The target is the alpha-tocopherol transfer protein-like protein from Nephilidae, or possibly one domain of it.

Target sequence: MAAKYEERMKAKGFLSCHLDTLPTKFMQIAREELGETDEVRRTALVQFKKRILDDNKLKCPTDDDYLIQFLRARKYDVDKALGLLNNYFNLNASFPELYESLDKEKMDKLTSSNSFNVLPFRDNDGCLILTMKMENWDSDDINVRVLIGTTAAILFCLNIYPVNQICGVRLIYDAKNYSFKQMRCFVPKYLPLVAKALRNSLPIRFKSIHVVNEAIVFQYAWSILKLLLSEKIRSRIYFHGKNTEELQKYIPKEIIPREYGGDLNNYYNHDWLTKELDKFCNRFLMLIKPFF

Starting minibinder sequence: MSKSATYVVVPGILLVVKIDIDGDIYLLFYDPDTGEKALYRISERNGIEKDAHAEIDDETYRRYLDLASEQNPEVLRAHEELVRANS

Predicted structure:
């Protein structure tokens, strides 16, 4: 299984999110999960653009390749997509310090220390799997604004690709040795940002979030965060503690890293992720930030 | 009109109080080590969220604490226990 995925990914690009065209399998997923057809997409884009232009208050990019992610995230419900778009720009406007100066050197430290990674294989649902590992984040060296900005940049970079908009993403969040020092960086100032990102302010289809190695400090952080989350969002967040074998109920064992109980031997996508961040950080600053 | 209140205590560290008023959410924060008090408010209309976050004075903090305690008496006890633990 993993060898077939690896061969297919190499044929389509370095990482599965580099698909230039949507294979028939993924187009079928778009139809079945999102209700997407060529006519639905065309009609919804026309309606969405009209709503944006009629709303003098909302200034944003209007090209189809940009707008389509918001429609897909809300299954082509134009009213809900408009709310999502408004919330997206309002969230970014509320935290301009995250993007005023992107510290590329510190961002590269986060990727090279495996604080962020993307697994080389999609799961059986076509979902991309992002990993985050907080143990290697030194909050004295790398300010929380850089950590949050790097997360936002990674999600932006990944969600530009149609396959990720259609199939969504899963997150493995490794909370090993999460500290009160780290928690105090987020609470109270950035708690609303994290909650809004999960709730209704990013065009990201989070299919599931898997927390592993969590201890008491992270449990306190979660207790606070869930005050702002709906039951629907909370139901997508799974806590496995040290029993990382439970991940296999949701993600094929063949593509889970060995450190989390799977079969995937040493993998490092950080060079690819660093290059994607270079490419999309400039695009983000030029194409999106001016509208904040 | 619908009101409710819940809370989270991080022992010796932080009190967070959630107050729900007709779907508008208020989070009241108290850090006993620094003395910082803050309020976060969020509302949603037609899928669009509006929010504000600010550090607040003692009078404002007390007003929201009292409002929450009317809905959930355990909130006041949690506040008093946190203050006592840090005095």
């Amino acid at each position: 299984m993993a060898a077939k995925y690896e061969e297919r990914m190499k044929a389509k690009g370095f990482l599965s999110c580099h698909l230039d065209t949507l294979p028939t399998k993924f187009m079928q997923i778009a139809r079945e999960e999102l209700g997407e057809t060529d006519e639905v997409r065309r009609t919804a884009l026309v309606q969405f653009k009209k709503r944006i232009l009629d709303d003098n208050k909302l200034k944003c990019p209007t090209d189809d390749d940009y707008l389509i992610q918001f429609l897909r995230a809300r299954k082509y419900d134009v009213d809900k997509a408009l709310g999502l778009l408004n919330n997206y720009f309002n969230l970014n406007a509320s935290f301009p310090e995250l993007y005023e100066s992107l510290d590329k050197e510190k961002m590269d430290k986060l990727t090279s220390s495996n604080s962020f990674n993307v697994l080389p294989f999609r799961d059986n649902d076509g979902c991309l799997i992002l990993t985050m590992k907080m143990e290697n984040w030194d909050s004295d060296d790398i300010n929380v604004r850089v950590l949050i900005g790097t997360t936002a940049a990674i999600l932006f970079c990944l969600n530009i690709y149609p396959v990720n908009q259609i199939c969504g993403v899963r997150l493995i969040y490794d909370a090993k040795n999460y500290s009160f020092k780290q928690m105090r960086c987020f609470v109270p100032k950035y708690l609303p940002l994290v909650a809004k990102a999960l709730r209704n302010s990013l065009p990201i289809r989070f299919k599931s979030i898997h927390v592993v190695n969590e201890a008491i400090v992270f449990q306190y952080a979660w207790s606070i965060l869930k005050l702002l989350l709906s039951e629907k969002i909370r139901s997508r967040i799974y806590f496995h503690g040290k029993n990382t074998e439970e991940l296999q109920k949701y993600i094929p064992k063949e593509i889970i890293p060995r450190e989390y109980g799977g079969d995937l031997n040493n993998y490092y996508n950080h060079d690819w992720l660093t290059k994607e961040l270079d490419k999309f950080c400039n695009r983000f600053l030029m194409l999106i930030k001016p509208f904040f | 009109m619908s009101k409710s209140a819940t809370y989270v205590v991080v022992p010796g560290i932080l009190l967070v109080v959630k107050i729900d008023i007709d779907g508008d959410i208020y989070l009241l924060f108290y850090d006993p080590d620094t003395g910082e008090k803050a309020l976060y408010r969020i509302s949603e209309r037609n899928g669009i969220e509006k929010d504000a976050h600010a550090e607040i004075d003692d009078e404002t903090y007390r007003r929201y604490l009292d409002l929450a305690s009317e809905q959930n008496p355990e909130v006041l006890r949690a506040h008093e226990e946190l203050v006592r633990a840090n005095s």

All structures and outcomes below come from a prediction model, not from measurement, and real binding may differ.

The first variant carries I48L, in the binder's fifth strand, and ranks worse than the starting design, which remains the template. I48 rests against N86 on a target helix, whereas leucine finds no lasting partner. The neighboring binder residue G47 also loses its backbone hydrogen bond to the target's N87, and new contacts elsewhere do not compensate. The two side chains are isomers, so shape is the likely issue: isoleucine branches close to the backbone, which suits a strand and may hold this edge of the binder in position.

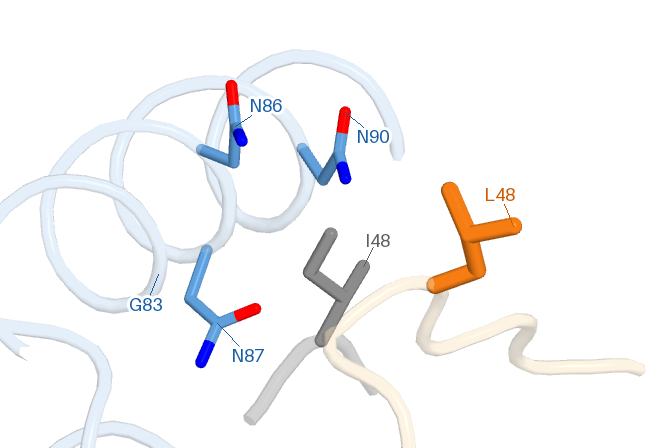
I48L beside target residues G83, N86, N87 and N90, with the old side chain in gray, the new one in orange and the target's residues in blue. These views use one predicted model apiece and draw its polar contacts as dashes; the text counts only contacts that most of the models share.

With P11V, in the loop between the binder's first two strands, predicted affinity falls steeply. P11 lies against the target's Y220. Valine keeps that contact and reaches the target's I224 too, but the binder's V8 comes away from S223 and I224, and its F29 from L191. Proline restricts the backbone as valine cannot, so it may set a loop shape on which the surrounding contacts depend.

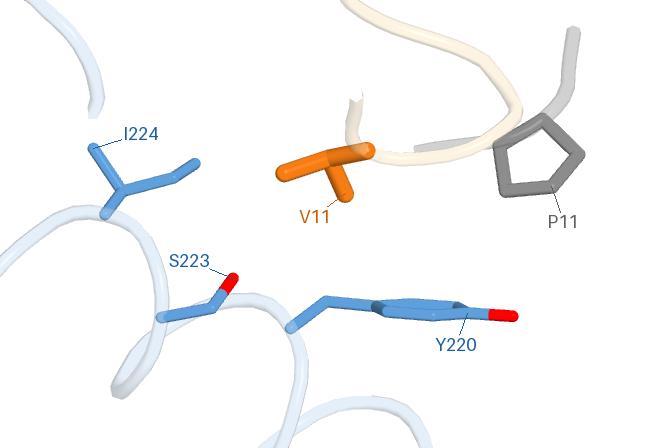
P11V with target residues Y220, S223 and I224, the old binder superimposed on the new pose.

K18Q, in the second strand, makes the binder far less likely to bind, by the model. K18 lies along the target's L227 and donates a hydrogen bond to its backbone. With glutamine, the model cannot place the binder reliably, so the new contacts are unknown. Glutamine can also donate hydrogen bonds, but it is shorter and uncharged, and may be unable to cover the leucine while reaching its backbone.

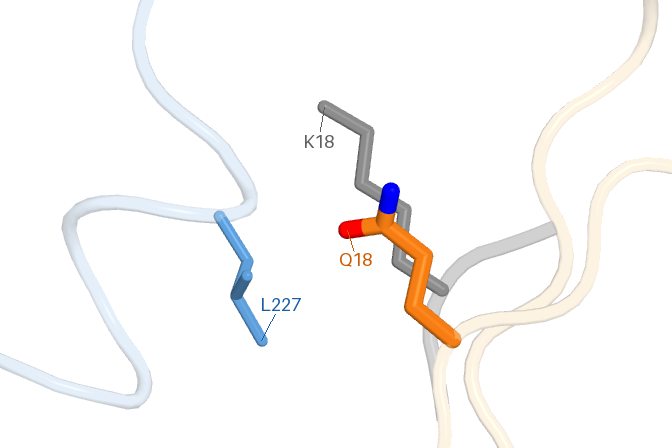
K18Q and the target's L227.

The loop edit P11I is predicted to weaken binding greatly. Isoleucine still meets the target's Y220, as proline does. The binder's V16 loses the target's L227, while its E49 gains a salt bridge to K196. These shifts alone hardly explain so large a drop, but the result fits the idea that proline's value lies in shaping the backbone.

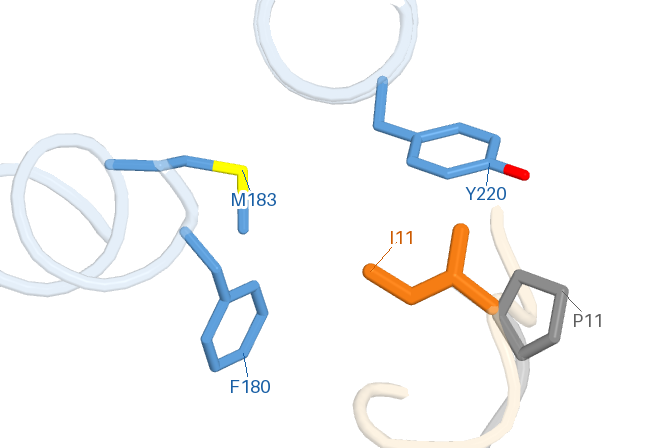
P11I among target residues F180, M183 and Y220.

F29L, in the third strand, is expected to reduce affinity sharply. F29 touches the target's P188 and L191, and leucine retains only P188. The binder's V16 and L27 also part from the target's L227, and its Y40 from L228. A flat aromatic ring fits well against a proline, and a branched aliphatic side chain may seat the sheet differently, disturbing contacts on the adjacent strands.

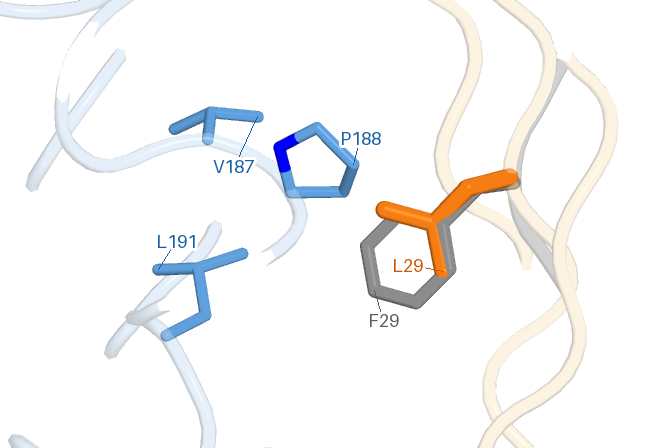
F29L facing target residues V187, P188 and L191.

The P11L variant ranks far worse than the template. Where proline gives a defined contact with the target's Y220, leucine leaves the placement of the whole binder uncertain. A greasy side chain at this position is apparently no substitute for the ring that constrains the loop.

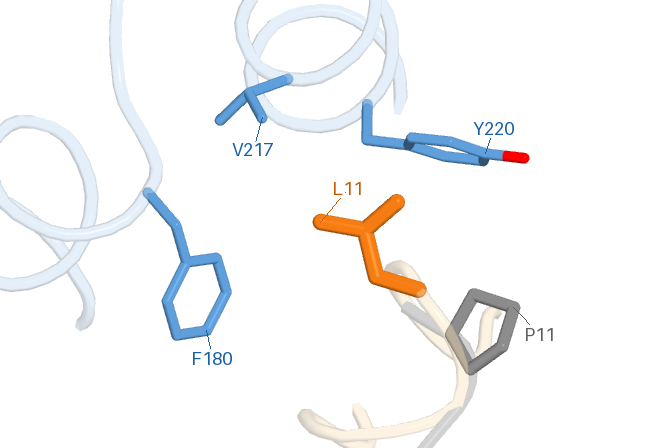
P11L near target residues F180, V217 and Y220.

Predicted affinity drops heavily with P11D, and again no dependable pose emerges. Aspartate is common in turns, but here it removes proline's constraint and puts a negative charge where a nonpolar ring meets the target's Y220. Either change could contribute. The starting design is still the template.

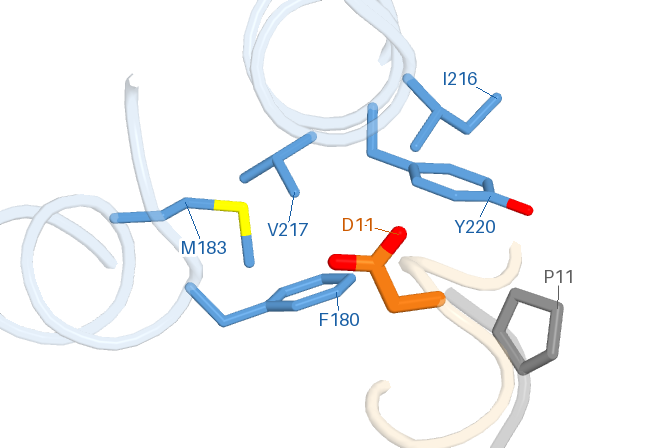
P11D superimposed on the earlier design's pose, with target residues F180, M183, I216, V217 and Y220.

I13K, in the second strand, is predicted to strengthen binding. I13 only grazes the target's R184, whereas lysine lies against the target's F180. Close by, the binder's D31 adds close packing against R184, and its E36 forms a salt bridge with the same arginine, although V16 and L27 lose the target's L227. Lysine's long hydrocarbon stem can cover an aromatic ring while its charged tip stays in water, which may account for the gain. This variant becomes the template.

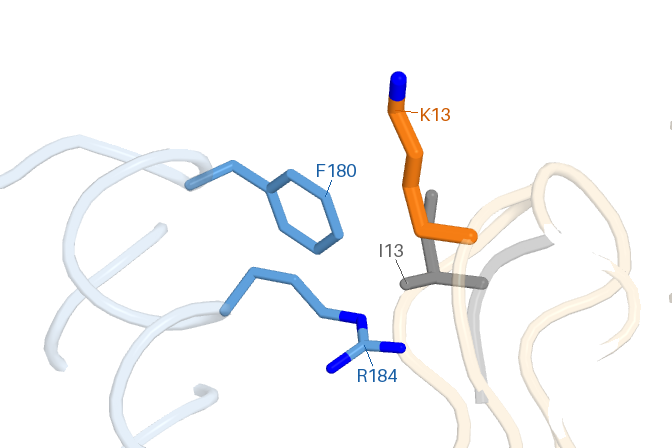
I13K with the target's F180 and R184.

Adding A52S, in the fifth strand, raises predicted affinity further. Neither alanine nor serine holds a consistent contact with the target, so the effect appears indirect. The adjacent binder residue H53 gains a hydrogen bond to the backbone of the target's P188, G47 gains a backbone hydrogen bond to the target's N200, and L27 returns to L227. Serine is better suited to strands than alanine and may adjust how this one sits, though the contacts do not establish the cause. The template now carries I13K/A52S.

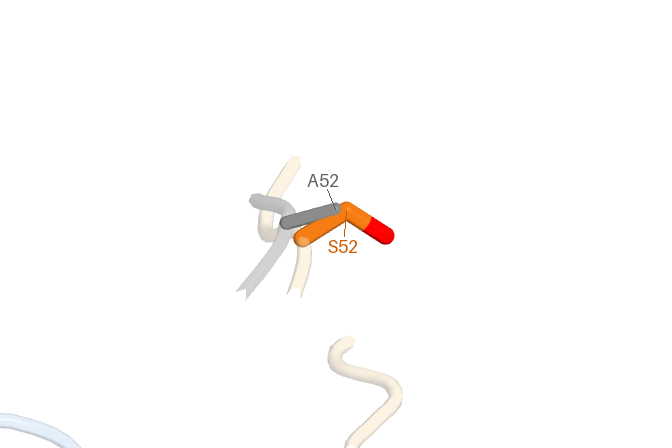
A52S, with no target residue near enough to be drawn.

Y40L, in the fourth strand, leaves predicted affinity about level, and the template is kept. Y40 spans the target's P192 and L228, while leucine contacts P188 and P192. The binder's I42 moves in against P192 and L228, but its L27, G47 and I48 lose their respective contacts with the target's L227, N200 and N86. This nonpolar patch seems to accept a smaller side chain when a neighbor helps cover it.

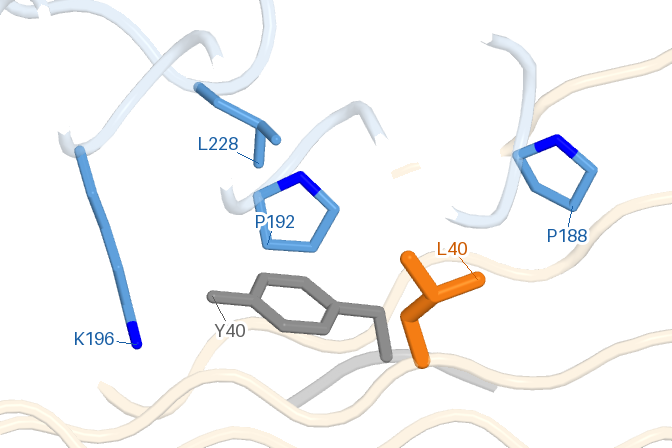
Y40L among target residues P188, P192, K196 and L228.

The F29Y variant ranks about the same as the template and is not carried forward. In the template, F29 touches the target's V187, P188 and L191. Tyrosine keeps the first two and hydrogen bonds to the backbone of P188, while the binder's H53 loses its own bond to that backbone. The binder's D33 also gains a salt bridge with the target's R184. One hydrogen bond in effect replaces another, which may be why the added hydroxyl brings no net benefit.

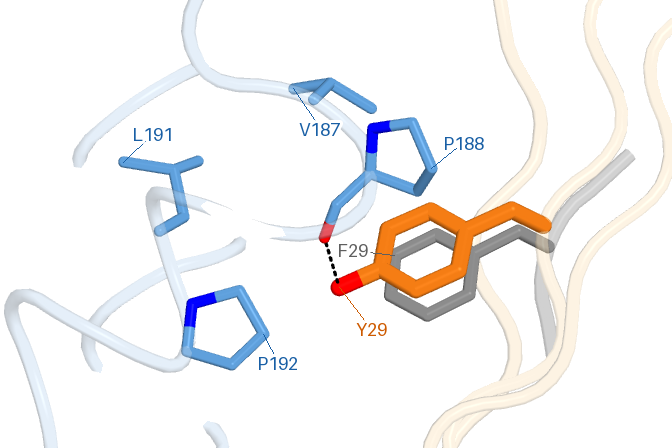
F29Y with target residues V187, P188, L191 and P192.

With F29H, the binder is about as likely to bind as before, by the model, so phenylalanine stays. Histidine holds the target's V187 and P188 but not L191. The binder's D33 again pairs with the target's R184, and its H53 again loses the bond to P188. Leucine, tyrosine and histidine all give up L191, yet only leucine fares badly. A flat ring therefore seems to matter more than that contact, although leucine was tried on an earlier template.

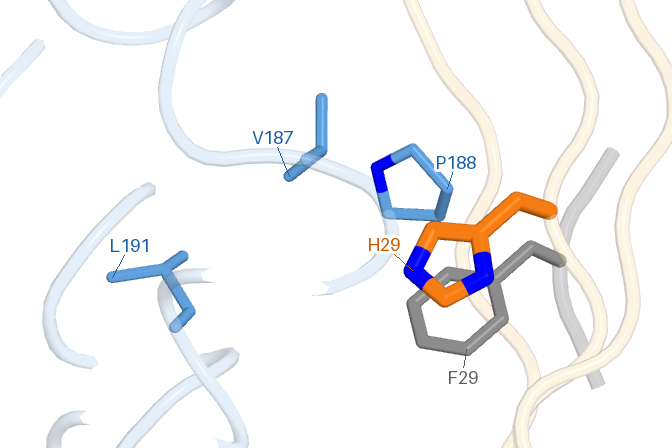
F29H facing target residues V187, P188 and L191.

L27F, in the third strand, is expected to lower affinity by a wide margin. Phenylalanine touches the target's L227 and L228, just as leucine does. However, the binder's F29 loses the target's L191, and its H53 loses both its packing and its hydrogen bond at P188. The larger ring may prop the sheet away from the target, though similar losses are tolerated in other variants and do not fully explain the drop.

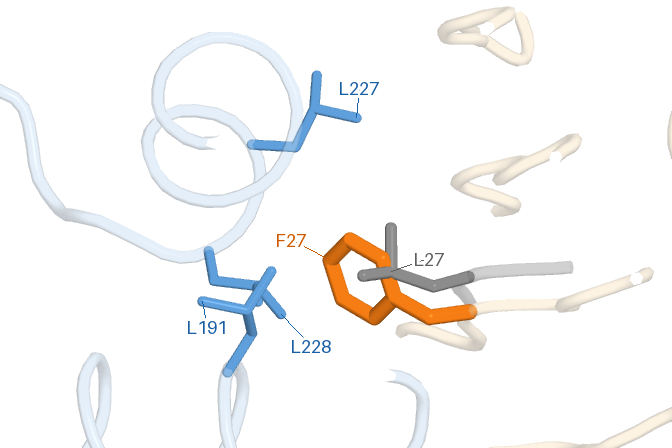
L27F beside target residues L191, L227 and L228.

P11D, now made on the I13K/A52S template, ranks worse. This time a pose is defined, with aspartate against the target's F180 as well as proline's partner Y220. As with valine, the binder's V8 separates from the target's S223 and I224, and its F29 from L191. The penalty is milder than on the starting design, but the shared losses again suggest that proline helps position the neighboring strand.

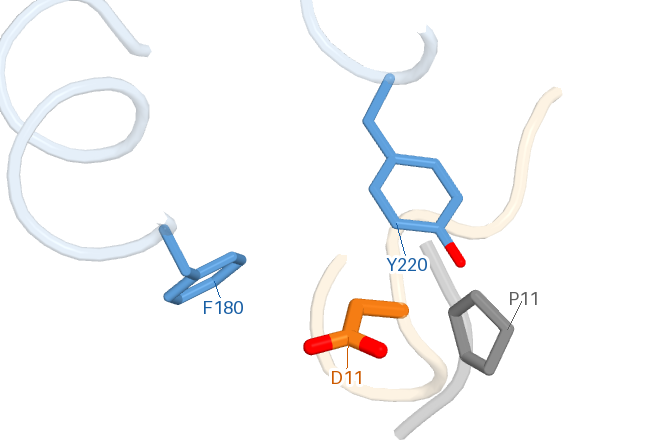
P11D with the target's F180 and Y220.

Predicted affinity falls a long way with V10Y, in the first strand. V10 sits against the target's F180 and Y220, whereas with tyrosine the model settles on no trustworthy arrangement of the complex. A compact side chain fits beside those aromatic rings, and a further large ring probably lacks room.

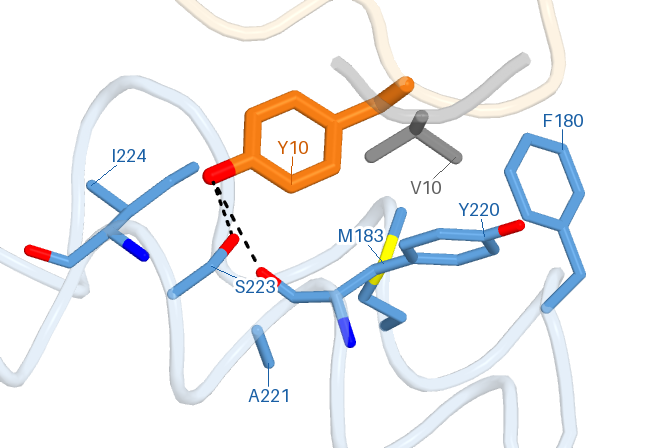
V10Y among target residues F180, M183, Y220, A221, S223 and I224.

L14Q, in the second strand, is expected to have little effect on affinity and is not retained. L14 makes only glancing contact with the target's M183, V187 and I224, while glutamine settles against V187. The binder's D33 gains a salt bridge to the target's R184, and its E36 and A38 reach P188, but F29 loses L191 and H53 loses P188. Leucine seems to contribute little here, which would explain why a polar replacement is tolerated.

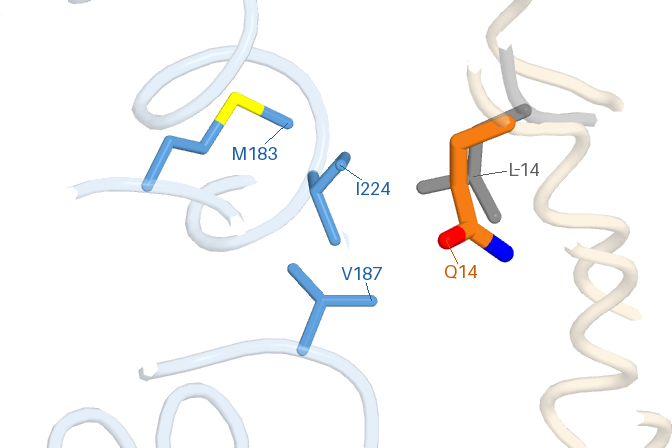
L14Q near target residues M183, V187 and I224.

V9P, in the first strand, is predicted to weaken binding severely. Both residues merely brush the target's Y220, so the cause probably lies in the backbone. Proline lacks the amide hydrogen used in strand pairing and may distort the sheet. Consistent with this, the binder's V10 loses the target's F180, K18 loses its hydrogen bond to L227, and L27 loses L227 as well. New contacts from the binder's L14 and D33 do not make up the difference.

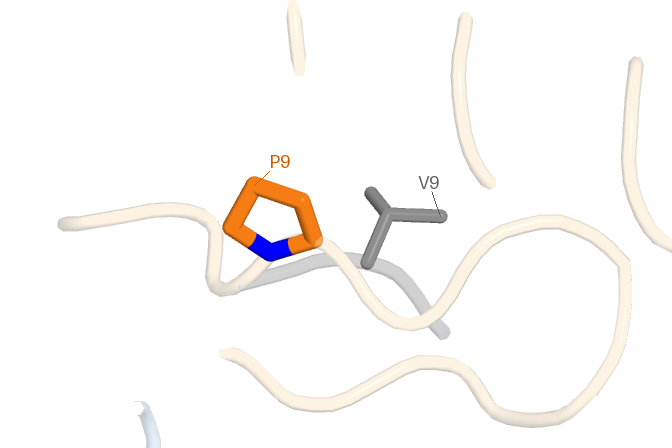
V9P, with no target residue within drawing range.

The best design overall carries I13K/A52S. It ranks better than the starting design, and its interface is modelled with confidence.

Final minibinder sequence: MSKSATYVVVPGKLLVVKIDIDGDIYLLFYDPDTGEKALYRISERNGIEKDSHAEIDDETYRRYLDLASEQNPEVLRAHEELVRANS

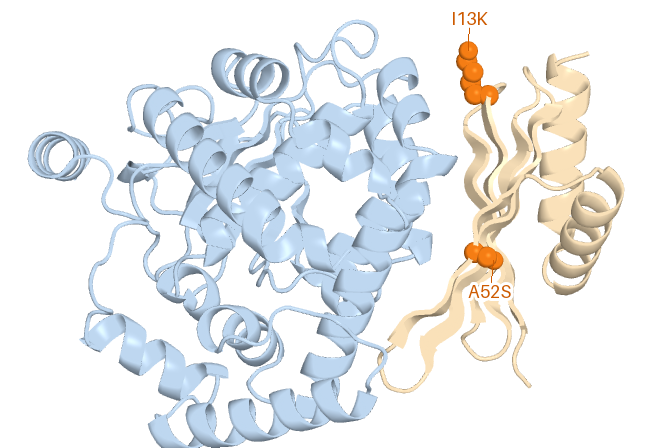
The final complex, with the target in pale blue, the binder in pale orange and the side chains that differ from the start as orange spheres.

Against this target, the predictions favor a sheet that lays closely fitting nonpolar side chains over the helices bearing F180, Y220, I224, L227 and L228. On the binder, that means compact valines at 8, 10 and 16, proline at 11 and leucine at 27. Lysine is favored at binder position 13, against the target's F180, and at 18, where it reaches the backbone of L227. Binder position 29 does best with a flat ring against the target's P188, whether phenylalanine, tyrosine or histidine, while 40 also accepts leucine and 14 glutamine.

Around this core, the favored design pairs the binder's D31 and E36 with the target's R184, E49 with K196 and R199, and D51 with K196. Its fifth strand keeps isoleucine at 48, against the target's N86, and serine at 52, with the nearby G47 and H53 supplying hydrogen bonds to the target. The predictions argue against large rings at binder positions 10 and 27, leucine at 29 or 48, glutamine at 18, proline within the first strand at 9, and every replacement tried for P11.